Tuning a minibinder against a DUF3368 domain

A tyrosine on one of the target's helices lies across from all three strands of this binder's sheet. It is part of a site rich in aromatic side chains, on a DUF3368 domain-containing protein from Bacillota. The binder is an 86-residue miniprotein.

Target sequence: MLDRIVIINSTPIIALASIECLHLLKELYNVVYIPKAVKDEVSAKQDSKAQTALARAGEWIQVRYIENVESKKFFRVQLHDGEVEVMILGKELGADLLVIDDYIAREYAKYLDFKVTGTLGVILKAKEKGIIEKVRPLMDALIDNGIYIGKKVYEDVLKIAEE

Starting binder: MSLDELLDRFFDFYDEVEELIKKEGLEIKLHGVFLEMVDGKYKLHAFLQDKNGKIHALGVMEIVEYPEEGLKRFKEAVKKLIEKLQ

Computed backbone of the complex, before any changes:
């Protein structure tokens, strides 16, 4: 059974959109959520691919406002607003999965007992489910679009994917 | 306690934590602090970044309810973390 409440941070949206793979989120999770701060961050990047993909997603990416806005006042952290709102929204909705790429944001989320994955985890899951055939071309496309993937991470992903 | 008083207390704790780390002359830094209600009581969470960029989390229960004792426990936890990192 797929996760029921999945919340996505800005960086995975931008990354997947850059390689025209944002639809993997729909195919894996059916409906996903983003807090308003994530939508604002994507819009502020002036990244036409991400903005277009987000607009075309429409109904299956649902923008949510955190209900407990006062909760943000009690976060004095060196994280982006989107990352803070992903975690607050995750608590409010009882998220089954958070999709976050930033190392430090992932550590916060794990400490808060969230299940966490990232862009490469989405790609790996898509291969596992037969939605894509190979992960390597997608990772190479991410690199070609300027997204950093460490050599060890690249090799580990290929090993997990048996490529 | 009102929301404004809680916020003032929270920012005071942030300042105390930052000063503690500064006074200890440490190669760690305060990355973030947040306050969470757990089972009707407030828990202060602090995230400390070491010189290698790794994040360490510390938590102190009842810090709003018993601020002097809570801060003392937090200072002790920070010192233990520092000893472990050396």
């Amino acid at each position: 059974m797929l996760d029921r409440i999945v919340i996505i941070n800005s960086t995975p949206i931008i990354a997947l959109a850059s390689i025209e793979c944002l639809h993997l989120l729909k195919e894996l999770y059916n409906v996903v959520y983003i807090p308003k701060a994530v939508k604002d961050e994507v819009s502020a990047k002036q990244d036409s691919k991400a903005q277009t993909a987000l607009a075309r997603a429409g109904e299956w990416i649902q923008v949510r406002y955190i209900e407990n806005v006062e909760s943000k006042k009690f976060f004095r952290v060196q994280l982006h607003d989107g990352e803070v709102e992903v975690m607050i929204l995750g608590k409010e909705l009882g998220a089954d999965l958070l999709v976050i790429d930033d190392y430090i944001a992932r550590e916060y989320a794990k400490y808060l007992d969230f299940k966490v994955t990232g862009t490469l985890g989405v790609i790996l899951k898509a291969k596992e489910k037969g939605i894509i055939e190979k992960v390597r071309p997608l990772m190479d496309a991410l690199i070609d679009n300027g997204i950093y993937i460490g050599k060890k991470v690249y090799e580990d992903v290929l090993k997990i994917a048996e490529e | 306690m009102s929301l404004d008083e809680l916020l003032d207390r929270f920012f005071d704790f942030y300042d105390e934590v930052e000063e503690l780390i500064k006074k200890e002359g440490l190669e760690i830094k305060l990355h973030g602090v947040f306050l969470e209600m757990v089972d009707g009581k407030y828990k202060l969470h602090a995230f400390l970044q070491d010189k290698n960029g790794k994040i360490h989390a510390l938590g102190v229960m009842e810090i709003v309810e018993y601020p002097e004792e809570g801060l003392k426990r937090f200072k002790e936890a920070v010192k233990k973390l520092i000893e472990k990192l050396q």

That tyrosine is Y111, with Y108 and I104 nearby. Beside them, the target's stretch from F74 to Q78 makes backbone hydrogen bonds with the binder's first strand, while the binder's first helix covers F74 and R76. Every residue mentioned here with a number of 70 or above is the target's, and the rest are the binder's.

All structures and outcomes are computed predictions, not lab measurements. Each mutant is built on the best design so far, called the reference, and compared with it.

1. In the model, does L30A+F34M+E36K tighten or loosen the complex? All three positions lie on the first strand: L30's backbone hydrogen-bonds to Q78, F34 rests against F75, Y108 and L112, and E36 forms a salt bridge with K91. The predicted complex loosens sharply. No reliable pose emerges, so there are no new contacts to read. Losing an aromatic ring and putting a lysine opposite K91 are both plausible causes.

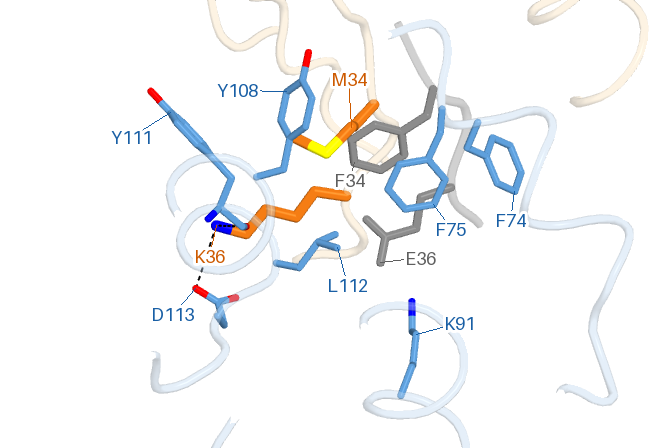
F34M and E36K near the target's F75, K91, Y108 and L112, with old side chains in gray, new ones in orange and target residues in blue. Only one of the repeated predictions is pictured each time, with dashes for its possible hydrogen bonds; the text counts only contacts that most of the models share.

2. Should L20F+F47M go into the next design? L20, on the first helix, has no lasting target contact, while F47, on the second strand, lies against Y108 and Y111. Yes, predicted binding improves, and this becomes the reference. M47 keeps both tyrosines, F20 stays off the interface, and F34 now reaches Y111. A flexible methionine may let the neighbouring rings settle better, though an indirect effect of F20 is possible.

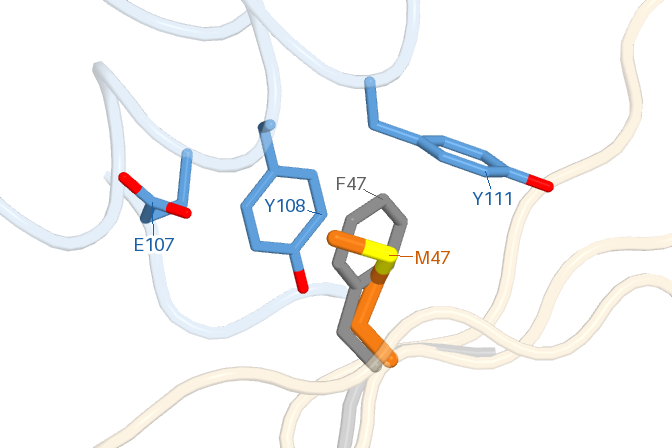
F47M with the target's E107, Y108 and Y111.

3. What is the expected outcome of G53E+A57I? On the third strand, G53 grazes Y103 and A57 sits against Y111. Binding is probably much diminished. The new side chains meet the same partners, but D15 loses its salt bridge to R76, and backbone hydrogen bonds from L30 and H31 to Q78 disappear. A branched side chain at 57 may wedge the binder away, or the glycine's flexibility may be missed.

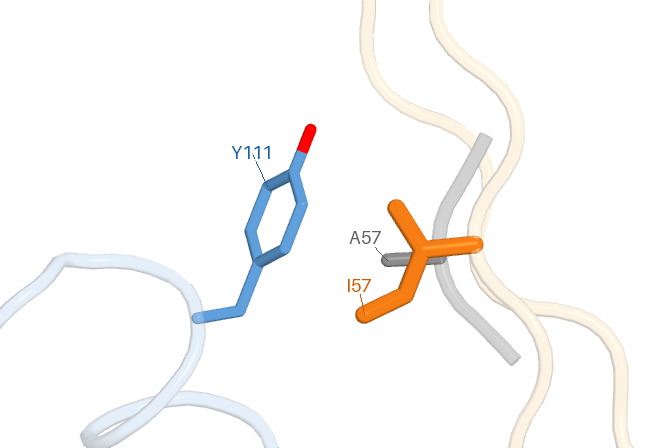
A57I with the target's Y111.

4. How does V33E+A57W affect the bound state? V33, on the first strand, pairs backbones with R76, and A57 touches Y111. The modelled complex is destabilised. E33 keeps the backbone pairing but forms no salt bridge with the arginine. W57 reaches Y108 as well as Y111, while L30 and H31 lose hydrogen bonds to Q78. Extra bulk on one side may be shifting the strand on the other.

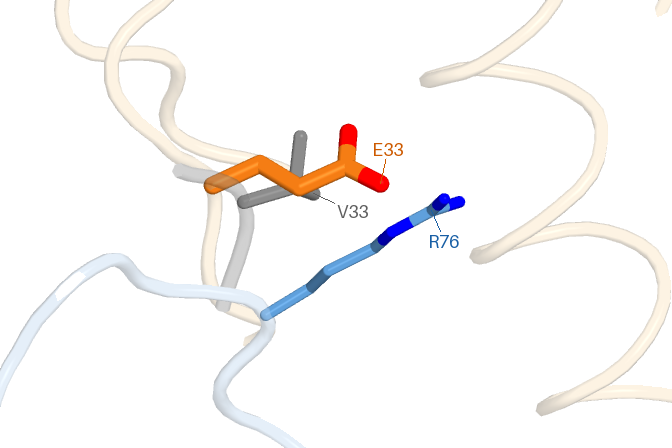
V33E with the target's R76.

5. Is L3E+D15P+A57L favourable for binding? On the first helix, L3 touches F74 and D15 forms a salt bridge with R76; on the third strand, A57 meets Y111. The prediction is strongly unfavourable. E3 and L57 keep their partners, but P15 loses the arginine, and L6, F10 and Y14 lose their packing on F74 or R76. Proline cannot donate a backbone hydrogen bond, so it probably distorts the helix.

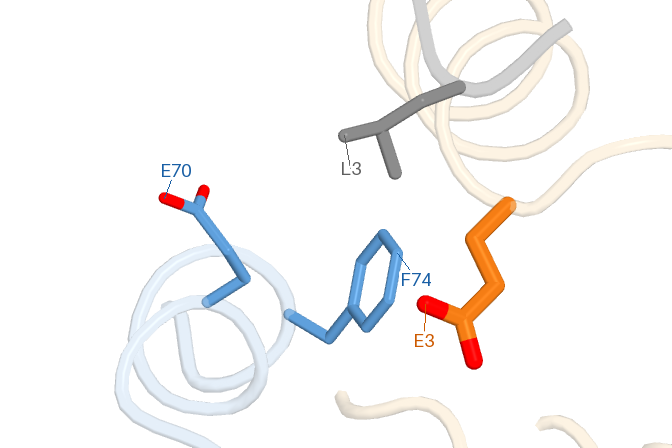
L3E with the target's E70 and F74.

6. Would you expect L7V+L35S to loosen the binder's hold? L7, on the first helix, leans on K73 and F74. L35, on the first strand, both packs against F74 and pairs with its backbone. No, the predicted hold is about the same, and the reference stays. Both smaller residues retain these contacts, and the binder's Y42 joins in at F74. Backbone pairing needs no particular side chain, which may explain why serine is tolerated.

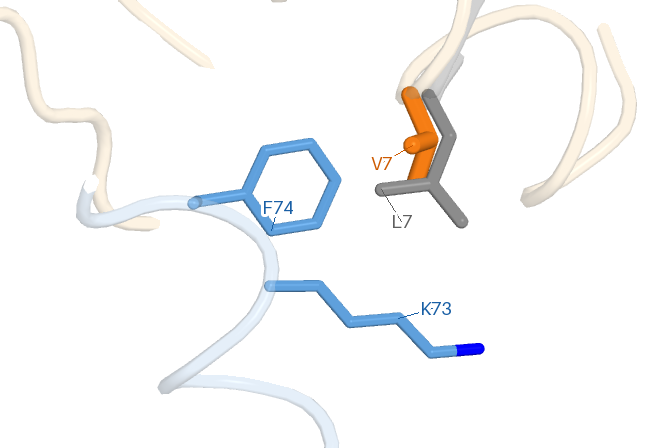
L7V with the target's K73 and F74.

7. In the model, does F34I+H45N tighten or loosen the complex? F34 touches F75, Y108, Y111 and L112, while H45, on the second strand, packs against Y111 and hydrogen-bonds to it. The predicted complex tightens, giving a new reference. I34 trades Y111 and L112 for V77, and N45 keeps the histidine's interactions. The backbones of G59 and I55 gain hydrogen bonds to Y111 and Y103, although the D15 salt bridge and some bonds to Q78 go. The smaller side chains may let the third strand approach more closely.

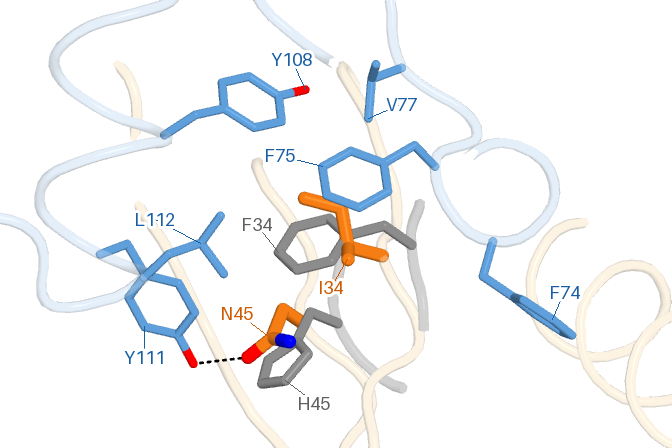
F34I and H45N with the target's F75, V77, Y108, Y111 and L112.

8. Should F10M+M37I be carried forward? F10, on the first helix, contacts F74 and R76, while M37, on the first strand, has no consistent partner. It looks optional: predicted binding hardly moves, and the reference is kept. M10 adds F75, and I37 stays clear of the target. I34 swaps V77 for L112, and G59 loses its bond to Y111. The gains and losses seem to cancel.

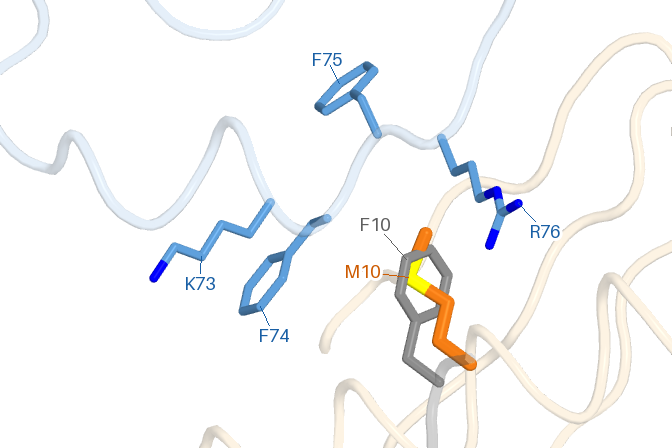
F10M with the target's F74, F75 and R76.

9. What is the expected outcome of H31Q+L35M? H31, on the first strand, packs against Q78, I104 and Y108, with hydrogen bonds to Q78 and Y108. L35 lies against F74. Binding is probably diminished. M35 preserves the leucine's contacts, and Q31 still hydrogen-bonds to both partners but no longer packs against Q78. The flat histidine ring may fill this spot better than a flexible amide, though M35 could share the blame.

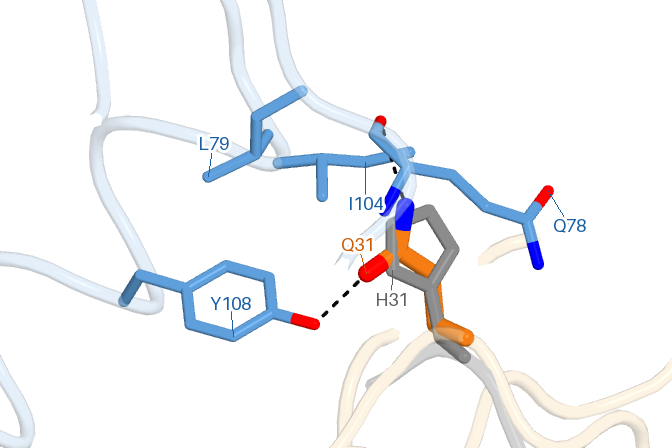
H31Q with the target's Q78, L79, I104 and Y108.

10. How does F10Y+K54A affect the bound state? F10 lies against F74 and R76, and K54, on the third strand, only brushes Y103. The modelled complex is destabilised. Y10 keeps its packing and adds a hydrogen bond to R76's backbone, while A54 still just skims Y103. Elsewhere, H31 gains contacts and I55 loses its bond to Y103. These mixed changes do not clearly explain the decline.

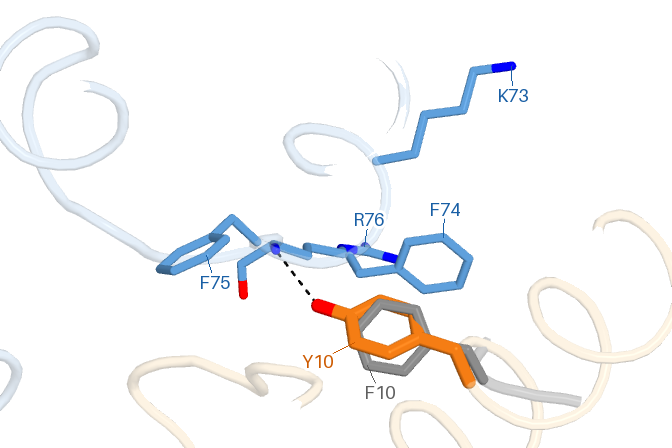
F10Y with the target's F74, F75 and R76.

11. Is L30I+I34F+M61E favourable for binding? L30 now only grazes Q78, I34 touches F75, V77 and Y108, and M61, on the third strand, has no stable target contact. The prediction is favourable, and this becomes the reference. The restored F34 gives up V77 and regains Y111 and L112, while I30 and E61 add no contacts. Along the helix, D4 and D15 form salt bridges with K73 and R76, and F11 meets F74 as L6 and F10 leave it. The ring may work well alongside N45, but the gain belongs to the three substitutions together.

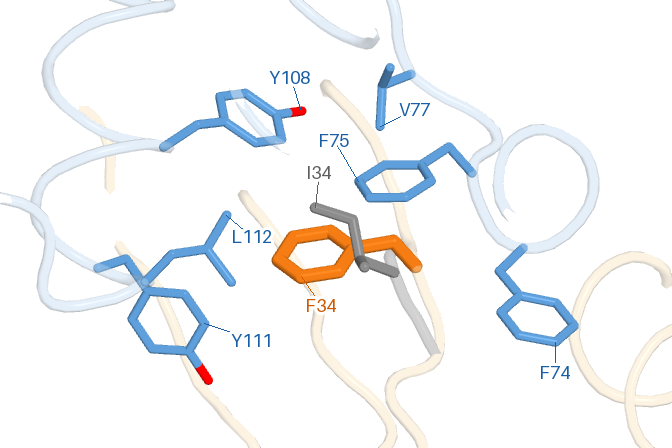
I34F with the target's F75, V77, Y108, Y111 and L112.

12. Would you expect G32V+Q49M to loosen the binder's hold? G32, on the first strand, lightly touches R76, V77 and Y108, and Q49, on the second, skims I104. Yes, the predicted hold loosens greatly. V32 packs against R76 and makes backbone hydrogen bonds to R76 and Y108, and M49 settles on I104. However, H31 loses backbone bonds to Q78, and F34 now pairs with F74. This suggests the strand has slipped, perhaps because valine does not fit where glycine did.

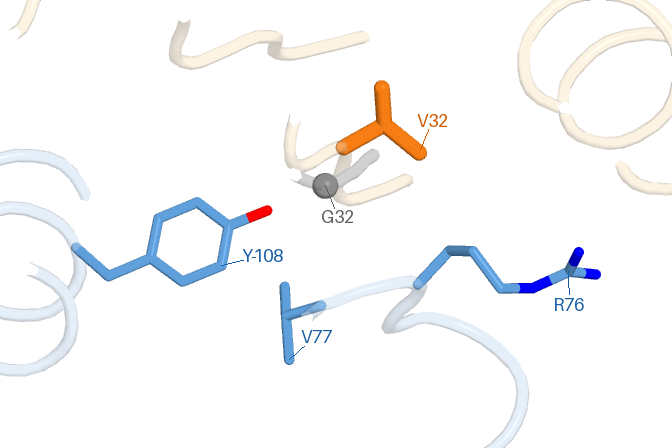
G32V with the target's R76, V77 and Y108.

13. In the model, does F11A+F34L tighten or loosen the complex? F11, on the first helix, covers F74 and R76, while F34 spans F75, Y108, Y111 and L112. The predicted complex loosens. A11 hardly reaches R76, L34 retains only F75 and Y108, and the D4–K73 salt bridge goes. L6 and F10 move onto F74, apparently without making up for the missing rings. Either substitution could be responsible.

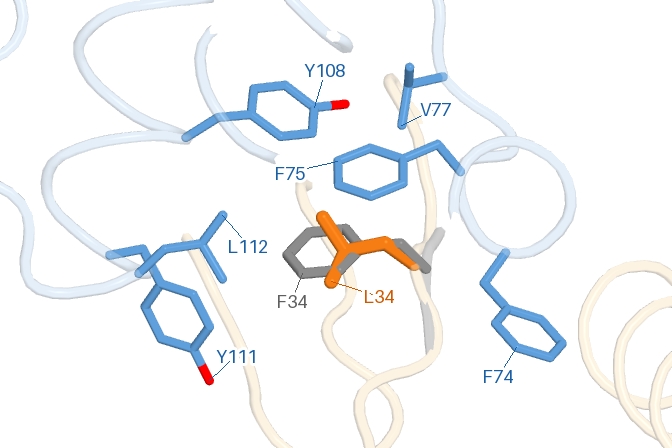
F34L with the target's F75, Y108, Y111 and L112.

14. Should Y14D+K29T+M47L go into the next design? Y14, on the first helix, lies against R76 and hydrogen-bonds to Q78. K29, on the first strand, has no regular partner, and M47 touches Y108 and Y111. No, predicted binding falls steeply. D14 scarcely meets R76 despite its opposite charge, T29 stays off the target, and L47 exchanges Y111 for E107. H31 also loses hydrogen bonds to Q78. The shorter side chains at 14 and 47 probably lack the necessary reach.

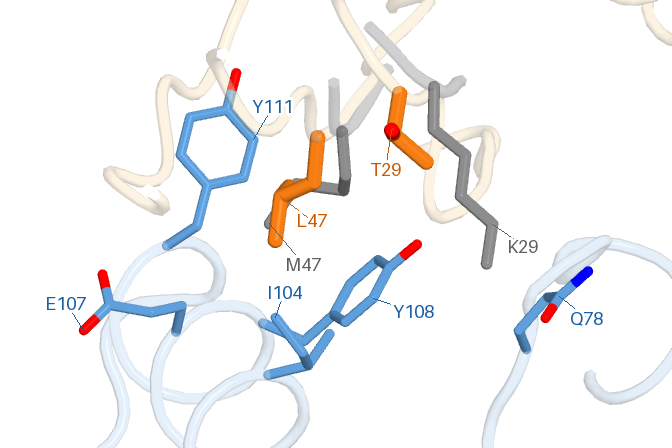
M47L and K29T with the target's Q78, E107, Y108 and Y111.

15. What is the expected outcome of F11N+N45F? F11 rests on F74 and R76, and N45 both touches and hydrogen-bonds to Y111. Binding is probably diminished. N11 hydrogen-bonds to R76 but gives up the packing, and F45 makes only glancing contact with Y111. That tyrosine also loses F34 and a hydrogen bond from L58's backbone. Position 11 seems to suit a ring, and position 45 a polar group.

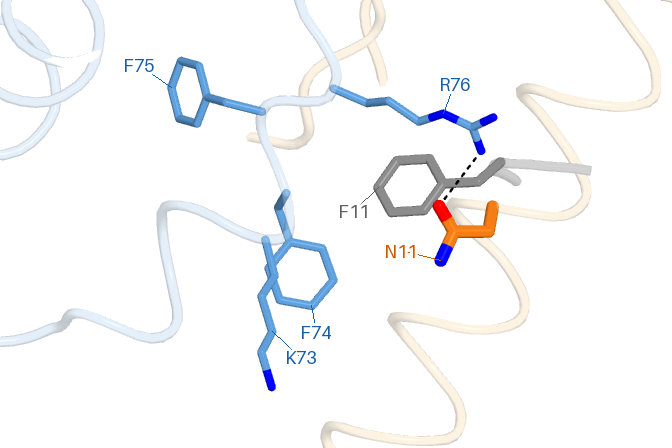
F11N with the target's F74 and R76.

16. How does L3R+M47G+G53A affect the bound state? L3 touches F74, M47 lies against Y108 and Y111, and G53 brushes Y103. The modelled complex is destabilised. R3 forms a salt bridge with E70 but sits near the like charge of K73, which loses its bridge to D4. G47 hardly touches Y108, and A53 has no lasting contact. Both the gap left by methionine and a displaced helix may contribute.

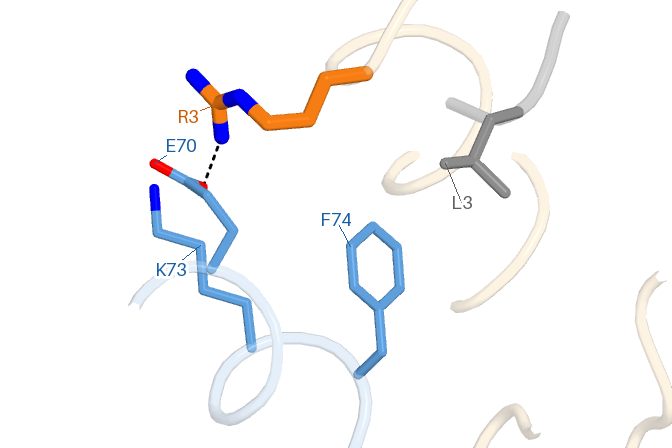
L3R with the target's E70, K73 and F74, the old binder laid onto the new pose.

The best design overall is mutant 11. It carries L20F+L30I+H45N+F47M+M61E, with F34 back as it began. Its predicted binding is far better than the starting design's, and its interface is modelled with confidence.

Final binder: MSLDELLDRFFDFYDEVEEFIKKEGLEIKIHGVFLEMVDGKYKLNAMLQDKNGKIHALGVEEIVEYPEEGLKRFKEAVKKLIEKLQ

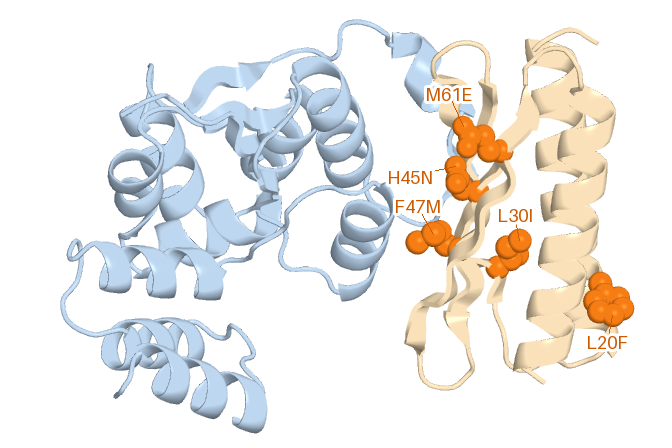
The final complex, with the target in pale blue, the binder in pale orange and side chains that differ from the start as orange spheres.

So what does this target want? Since every mutant changes several positions, the lessons come from patterns rather than isolated effects. The predictions favour a first strand paired with the target's F74, R76 and Q78 through the backbones of binder residues 35, 33 and 31, with histidine at 31 and glycine at 32.

Around the target's Y108 and Y111, they favour a hydrophobic residue at 34 (phenylalanine in the best design, isoleucine in an earlier reference), a small polar asparagine at 45, a flexible methionine at 47 and alanine at 57. Along the helix, they favour leucine at 3 against F74, aromatic rings at 11 and 14 over R76, and aspartates at 4 and 15 facing K73 and R76. Positions 7 and 35 appear to tolerate smaller side chains.

The changes to avoid are those that recur in, or plausibly explain, weaker predictions: bulk at 32 or 57, loss of the rings at 11 or 14, a charge at 3, proline in the helix and lysine opposite K91. An added contact is no guarantee of better predicted binding, especially when it costs the strand its hydrogen bonds to Q78.